# Antibody variants against CsaA

The target is CsaA from Bacillales: MATIDDFAALDIRVGTIKEAEFFEEAKIPAIKLKIDFGPEIGMKSSSAQITNRYKAEDIIGRQIVGIVNFPPRRIAGFKSEVLVLGGVPEKGDVILLTPDTEIPNGTPIA

The starting antibody Fv, numbered sequentially along each chain: VH: QVQLVQSGAEVKKPGASVKVSCKAFGNSLYAQLLHWVRQAPGQGLEWVGWIKELLDAINYAQKFQGRVTMTRDTSISTAYMELSRLRSDDTAVYYCARDSPTVRGMAIWGQGTMVTVSS VL: DIQMTQSPSSVSASVGDRVTIACRASESIDEFLNWYQQRPGKAPQLLIYAADDLYSGVPSRFSGSGSGTDFTLTINSLQPEDFATYYCQQAFSSKPTFGGGTKLEIK

All structures and binding effects here are computational predictions, not experimental measurements.

## Trial 1: VH W50->R

What happens when arginine replaces this CDR-H2 tryptophan?

Result: The mutation is predicted to be strongly deleterious. VH W50 rests against target D5 and A8, whereas the arginine variant cannot be placed reliably. The broad ring probably offers packing that a flexible, charged chain cannot. The start remains the working design.

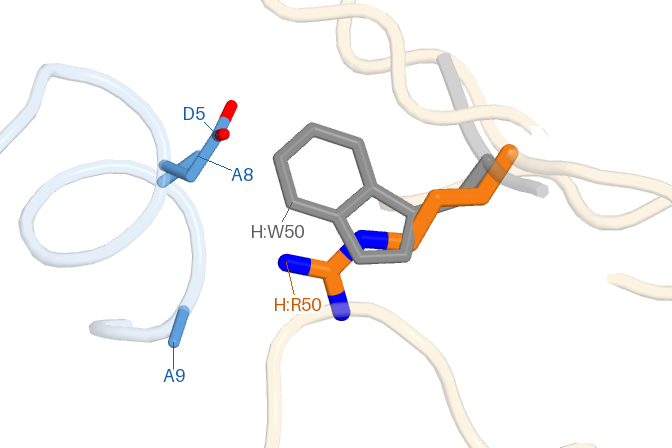
VH W50->R near target D5, A8 and A9, with the old side chain gray, the new one orange and target residues blue. These views use one predicted model apiece and draw its polar contacts as dashes; a bond that most other predictions lack is treated as absent in the text.

## Trial 2: VH T102->G

What does removing this CDR-H3 side chain do?

Result: It is predicted to boost binding greatly, and the variant becomes the working design. Threonine lies against target I41, K44 and V68; glycine trades that packing for a backbone hydrogen bond to target D11. Its small size and flexibility may let the loop settle into position.

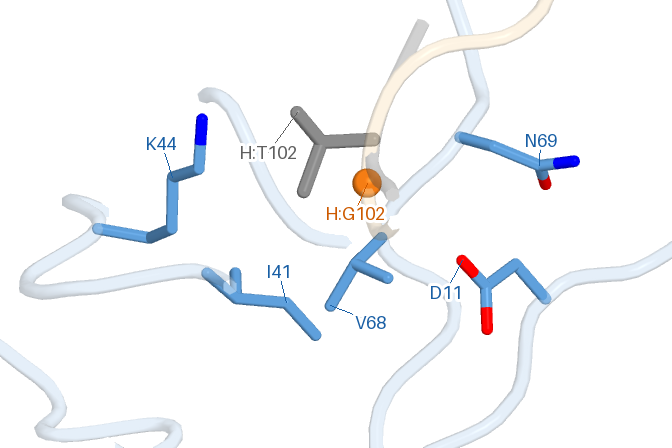
VH T102->G with target D11, I41, K44 and V68.

## Trial 3: VH G102->R

How does arginine fare at the same position?

Result: It underperforms badly in silico, so glycine stays. No dependable bound structure emerges. A bulky side chain plausibly prevents the backbone from approaching target D11.

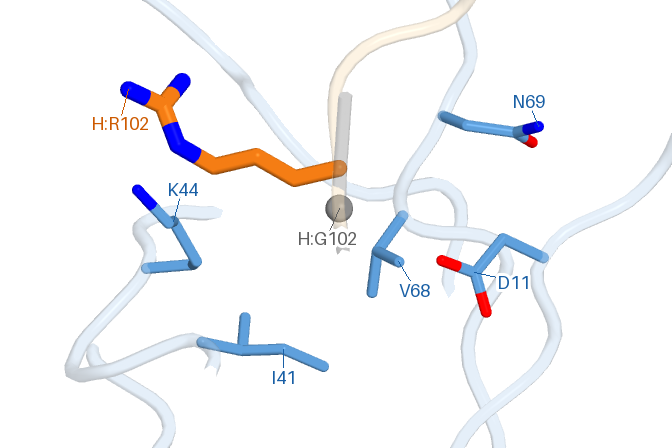
VH G102->R with target D11, I41, K44 and V68.

## Trial 4: VL D53->E

Does lengthening this CDR-L2 acid matter?

Result: The mutation is predicted to be beneficial and joins the working design. Glutamate preserves the salt bridge to target K79 and adds contact with target P72, probably through the reach of its extra methylene.

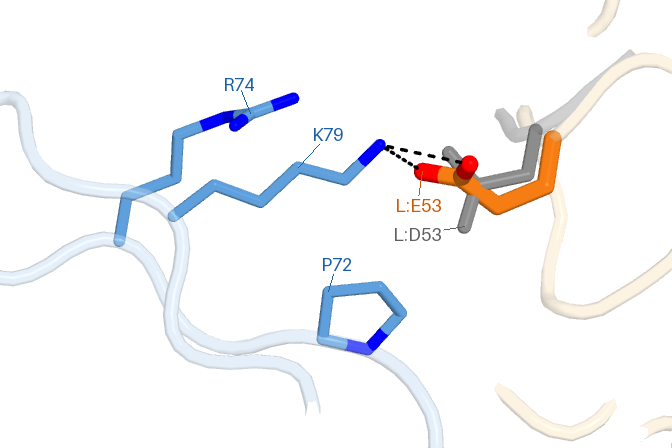
VL D53->E beside target P72, R74 and K79.

## Trial 5: VH A31->I

What comes of a larger hydrophobic residue in CDR-H1?

Result: The predicted effect is neutral, and alanine is retained. Both residues sit against target P108, and the added bulk finds no new partner.

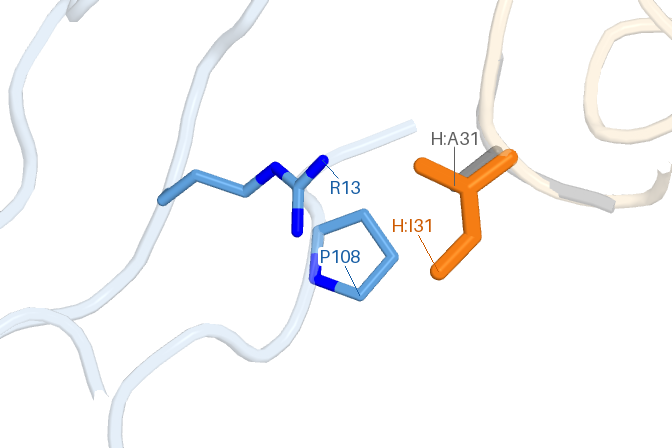
VH A31->I beside target R13 and P108.

## Trial 6: VH R104->V

What if this CDR-H3 arginine becomes valine?

Result: The variant is a poorer predicted binder and is dropped. Both side chains meet target N69, so the contacts do not explain the difference.

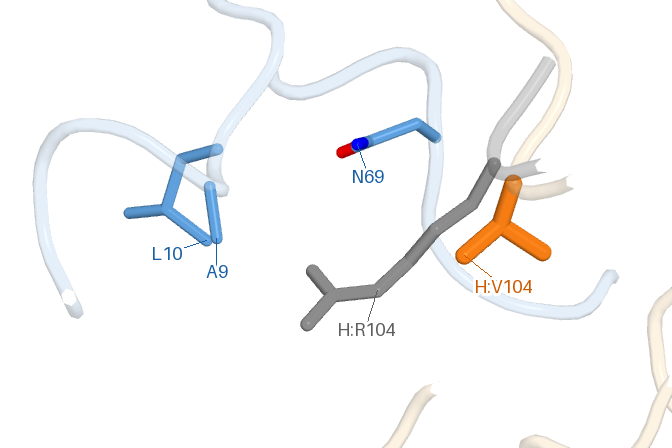
VH R104->V near target A9, L10 and N69.

## Trial 7: VH Q32->H

How does histidine compare with glutamine in CDR-H1?

Result: It is predicted to diminish binding, so glutamine stays. VH Q32 hydrogen-bonds to target R13, while histidine only grazes target R13 and E40. The rigid ring may be unable to put an acceptor where the amide does.

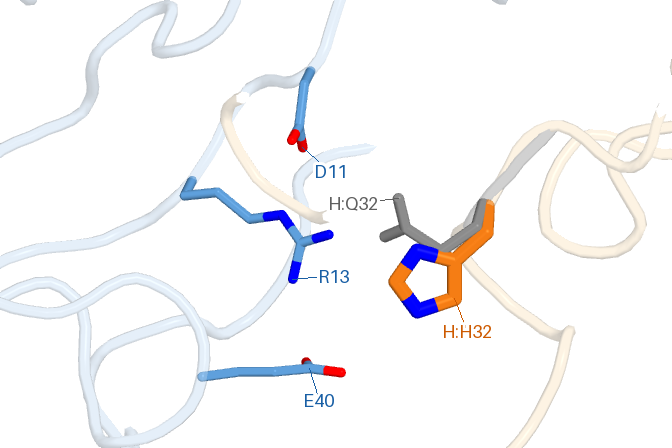
VH Q32->H with target D11, R13 and E40.

## Trial 8: VL E31->A, F32->Y and S94->T

What follows from two mutations in CDR-L1 and one in CDR-L3?

Result: Together they outperform the working design in silico, and all are adopted. VL A31 and Y32 keep contact with target P71, although the ring no longer meets target F70. VL T94 reaches target D6 as well as D5, which serine already touched. Removing a charge beside proline or extending contact along the helix could help, but no mutation can be credited alone.

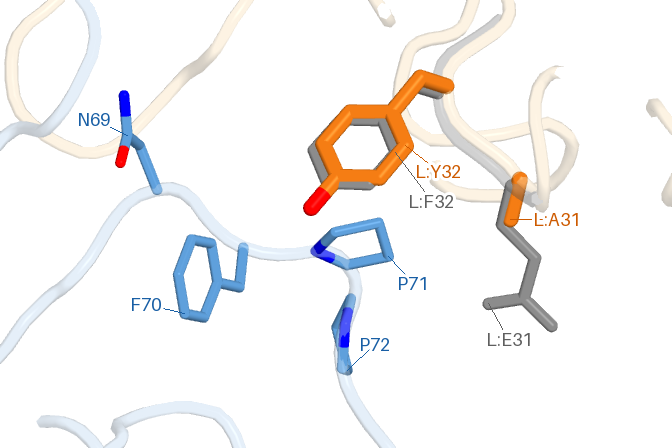
VL F32->Y and E31->A near target F70, P71 and P72.

## Trial 9: VH W50->S with VL Y32->R and T94->A

What is the effect of replacing aromatics in CDR-H2 and CDR-L1 while trimming a CDR-L3 side chain?

Result: The combination is predicted to be deleterious and is set aside. VH S50 loses tryptophan's contacts with target D5 and A8, though VH L33 now meets that alanine. VL R32 still touches target P71, but VL A31 no longer does, and VL A94 gives up target D6. Thinner packing is a likely cause, with each mutation's share unknown.

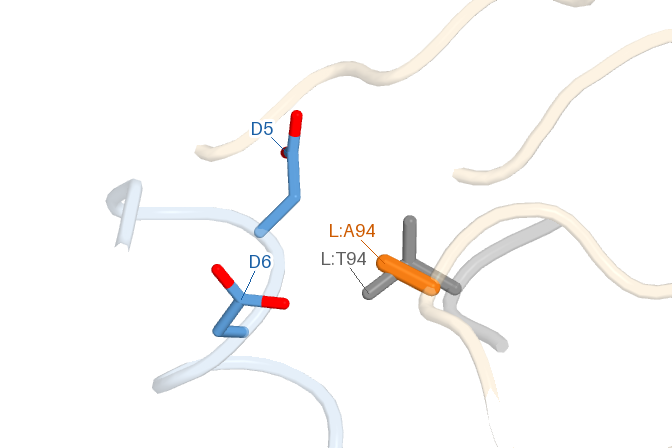
VL T94->A beside target D5 and D6.

## Trial 10: VH L54->Y

How does an aromatic ring serve in place of this CDR-H2 leucine?

Result: Tyrosine underperforms in silico and is not kept. Leucine spans target P108 and A110, whereas tyrosine meets only the proline. A compact, branched side chain seems to fit the target's C-terminal loop more closely.

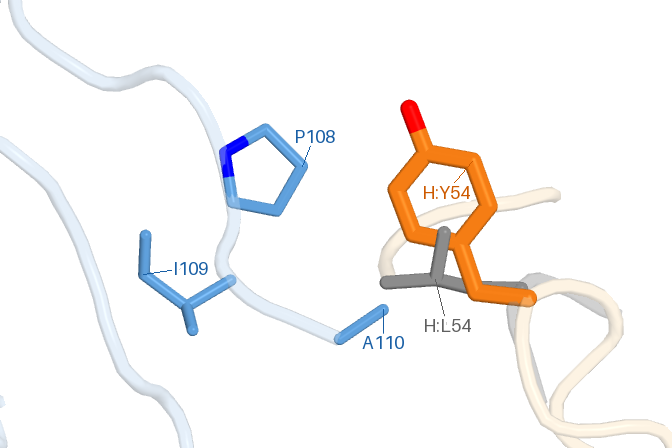
VH L54->Y with target P108, I109 and A110.

## Trial 11: VH Y30->E, A57->S and R104->K

What happens with one mutation in each VH CDR?

Result: They give a poorer predicted binder, and none is retained. VH E30 loses tyrosine's packing against target P108. VH S57 exchanges faint contacts with target I4 and A8 for a hydrogen bond to target D5. VH K104 rests on target N69, which arginine only brushes in the working design. Losing the ring may outweigh these gains, but the effects cannot be separated.

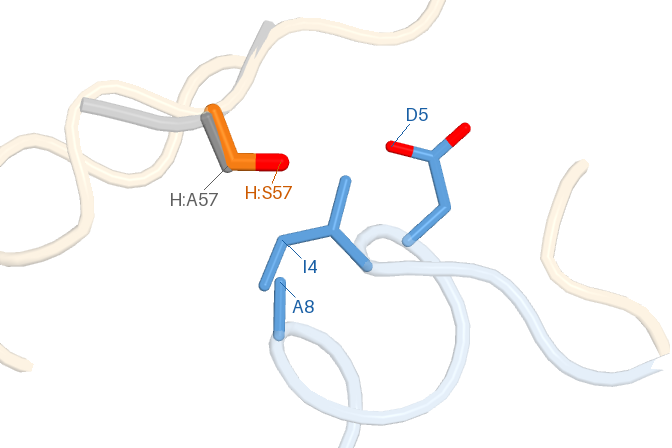
VH A57->S near target I4, D5 and A8.

## Trial 12: VH N27->Y

Does swapping this CDR-H1 amide for an aromatic make a difference?

Result: Predicted binding is essentially unchanged, so asparagine remains. Either residue lies against target E40, and the ring reaches nothing further.

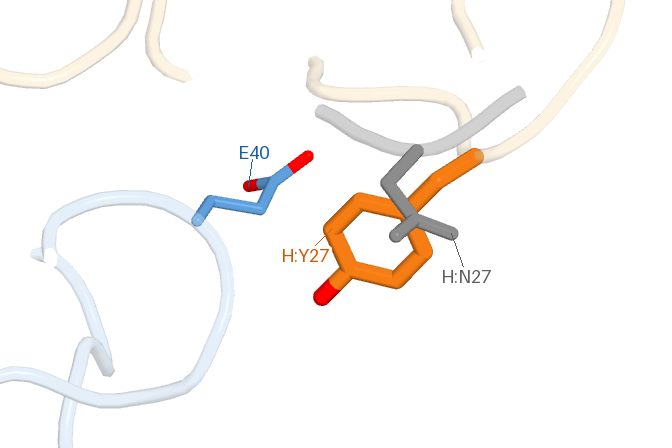
VH N27->Y beside target E40.

## Trial 13: VH V103->I

What does one more carbon do at this CDR-H3 position?

Result: The mutation is predicted to be neutral and is left out. Both residues merely skim target N69, suggesting a peripheral position.

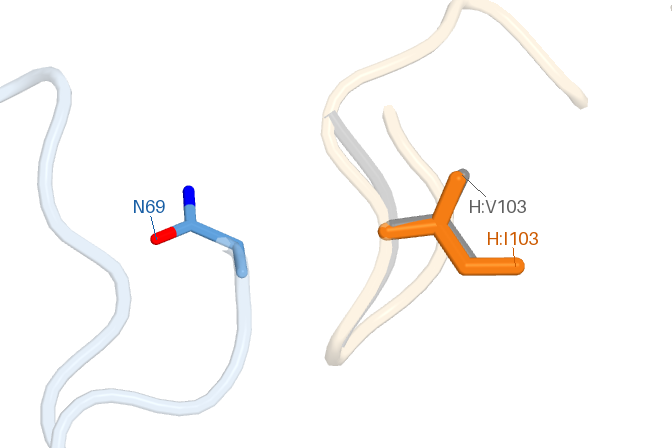
VH V103->I beside target N69.

## Trial 14: VH V103->I with VL Y32->W and E53->D

What if that isoleucine accompanies a larger CDR-L1 ring and a shorter CDR-L2 acid?

Result: The set is predicted to diminish binding, and the working design stands. VH I103 still skims target N69, and VL W32 touches target F70 alongside P71. VL D53 keeps the salt bridge to target K79 but loses target P72. Trials 4 and 13 point toward the shorter acid rather than isoleucine; tryptophan's own effect is unresolved.

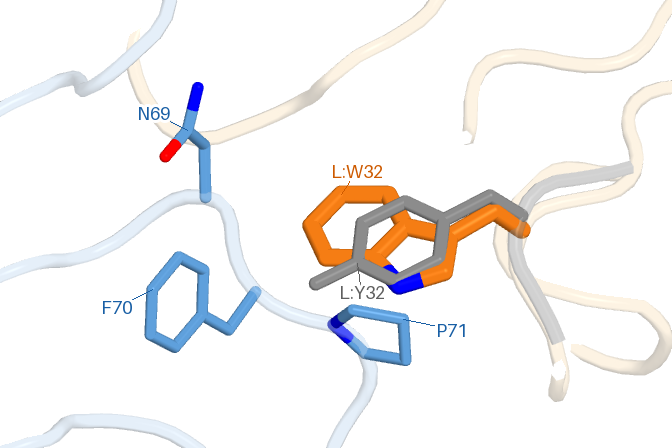
VL Y32->W with target N69, F70 and P71.

## Trial 15: VH P101->L

How does leucine perform in place of the CDR-H3 proline?

Result: It underperforms in silico, so proline stays. Both contact target E40 and I41, which leaves the decline unexplained. Proline's rigidity may help shape the loop.

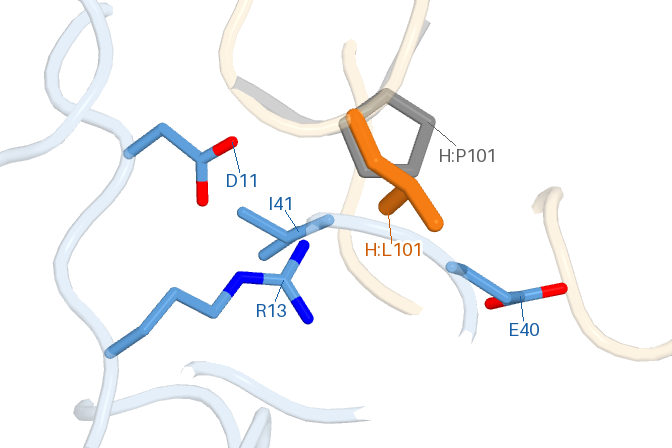
VH P101->L near target D11, R13, E40 and I41.

## Trial 16: VH R104->D

What does reversing this CDR-H3 charge do?

Result: The reversal is predicted to be deleterious, and arginine is kept. Arginine lightly touches target A9 and N69, aspartate only the latter. Such faint contacts explain little. Since valine also falls short, positive charge may suit this acidic target.

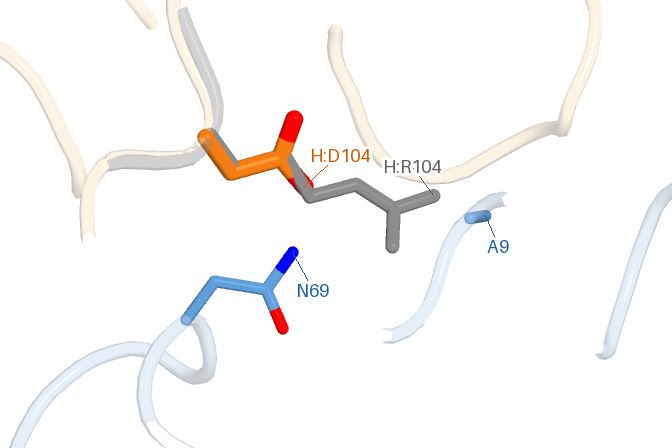
VH R104->D near target A9 and N69.

## Which design ranks highest?

The working design from trial 8 does, and it is a far better predicted binder than the start. It carries VH T102->G and VL E31->A, F32->Y, D53->E and S94->T, and its interface is modelled with confidence.

Its sequence: VH: QVQLVQSGAEVKKPGASVKVSCKAFGNSLYAQLLHWVRQAPGQGLEWVGWIKELLDAINYAQKFQGRVTMTRDTSISTAYMELSRLRSDDTAVYYCARDSPGVRGMAIWGQGTMVTVSS VL: DIQMTQSPSSVSASVGDRVTIACRASESIDAYLNWYQQRPGKAPQLLIYAADELYSGVPSRFSGSGSGTDFTLTINSLQPEDFATYYCQQAFSTKPTFGGGTKLEIK

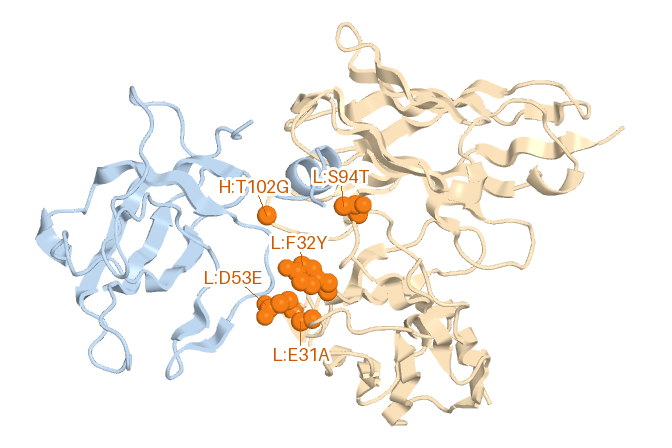
The final complex, with the target pale blue, the binder pale orange and side chains that differ from the start as orange spheres.

## What does CsaA want from a binder?

In CDR-H3, the predictions favor glycine at VH 102, with its backbone bonded to target D11, and proline at VH 101 against target E40 and I41. They also prefer arginine at VH 104, despite its light contact.

Along the target's N-terminal helix, they favor the broad ring of VH W50. VH K52 hydrogen-bonds to the backbone of target A8 and L10, and VH L55 and N59 add packing, though these three are untested. VH Q32 supplies an amide for target R13, while VH L54 and Y30 offer hydrophobic surface to target P108.

On the VL side, the favored arrangement has the longer acid, VL E53, reaching target K79 and P72. Small VL A31 and aromatic VL Y32 against target P71, with VL T94 beside target D5 and D6, are supported as a group.

The predictions argue most strongly against arginine at VH 50 and threonine or arginine at VH 102. They also disfavor histidine at VH 32, tyrosine at VH 54, leucine at VH 101, and valine or aspartate at VH 104. The larger side chains tried at VH 27, 31 and 103 bring no predicted gain.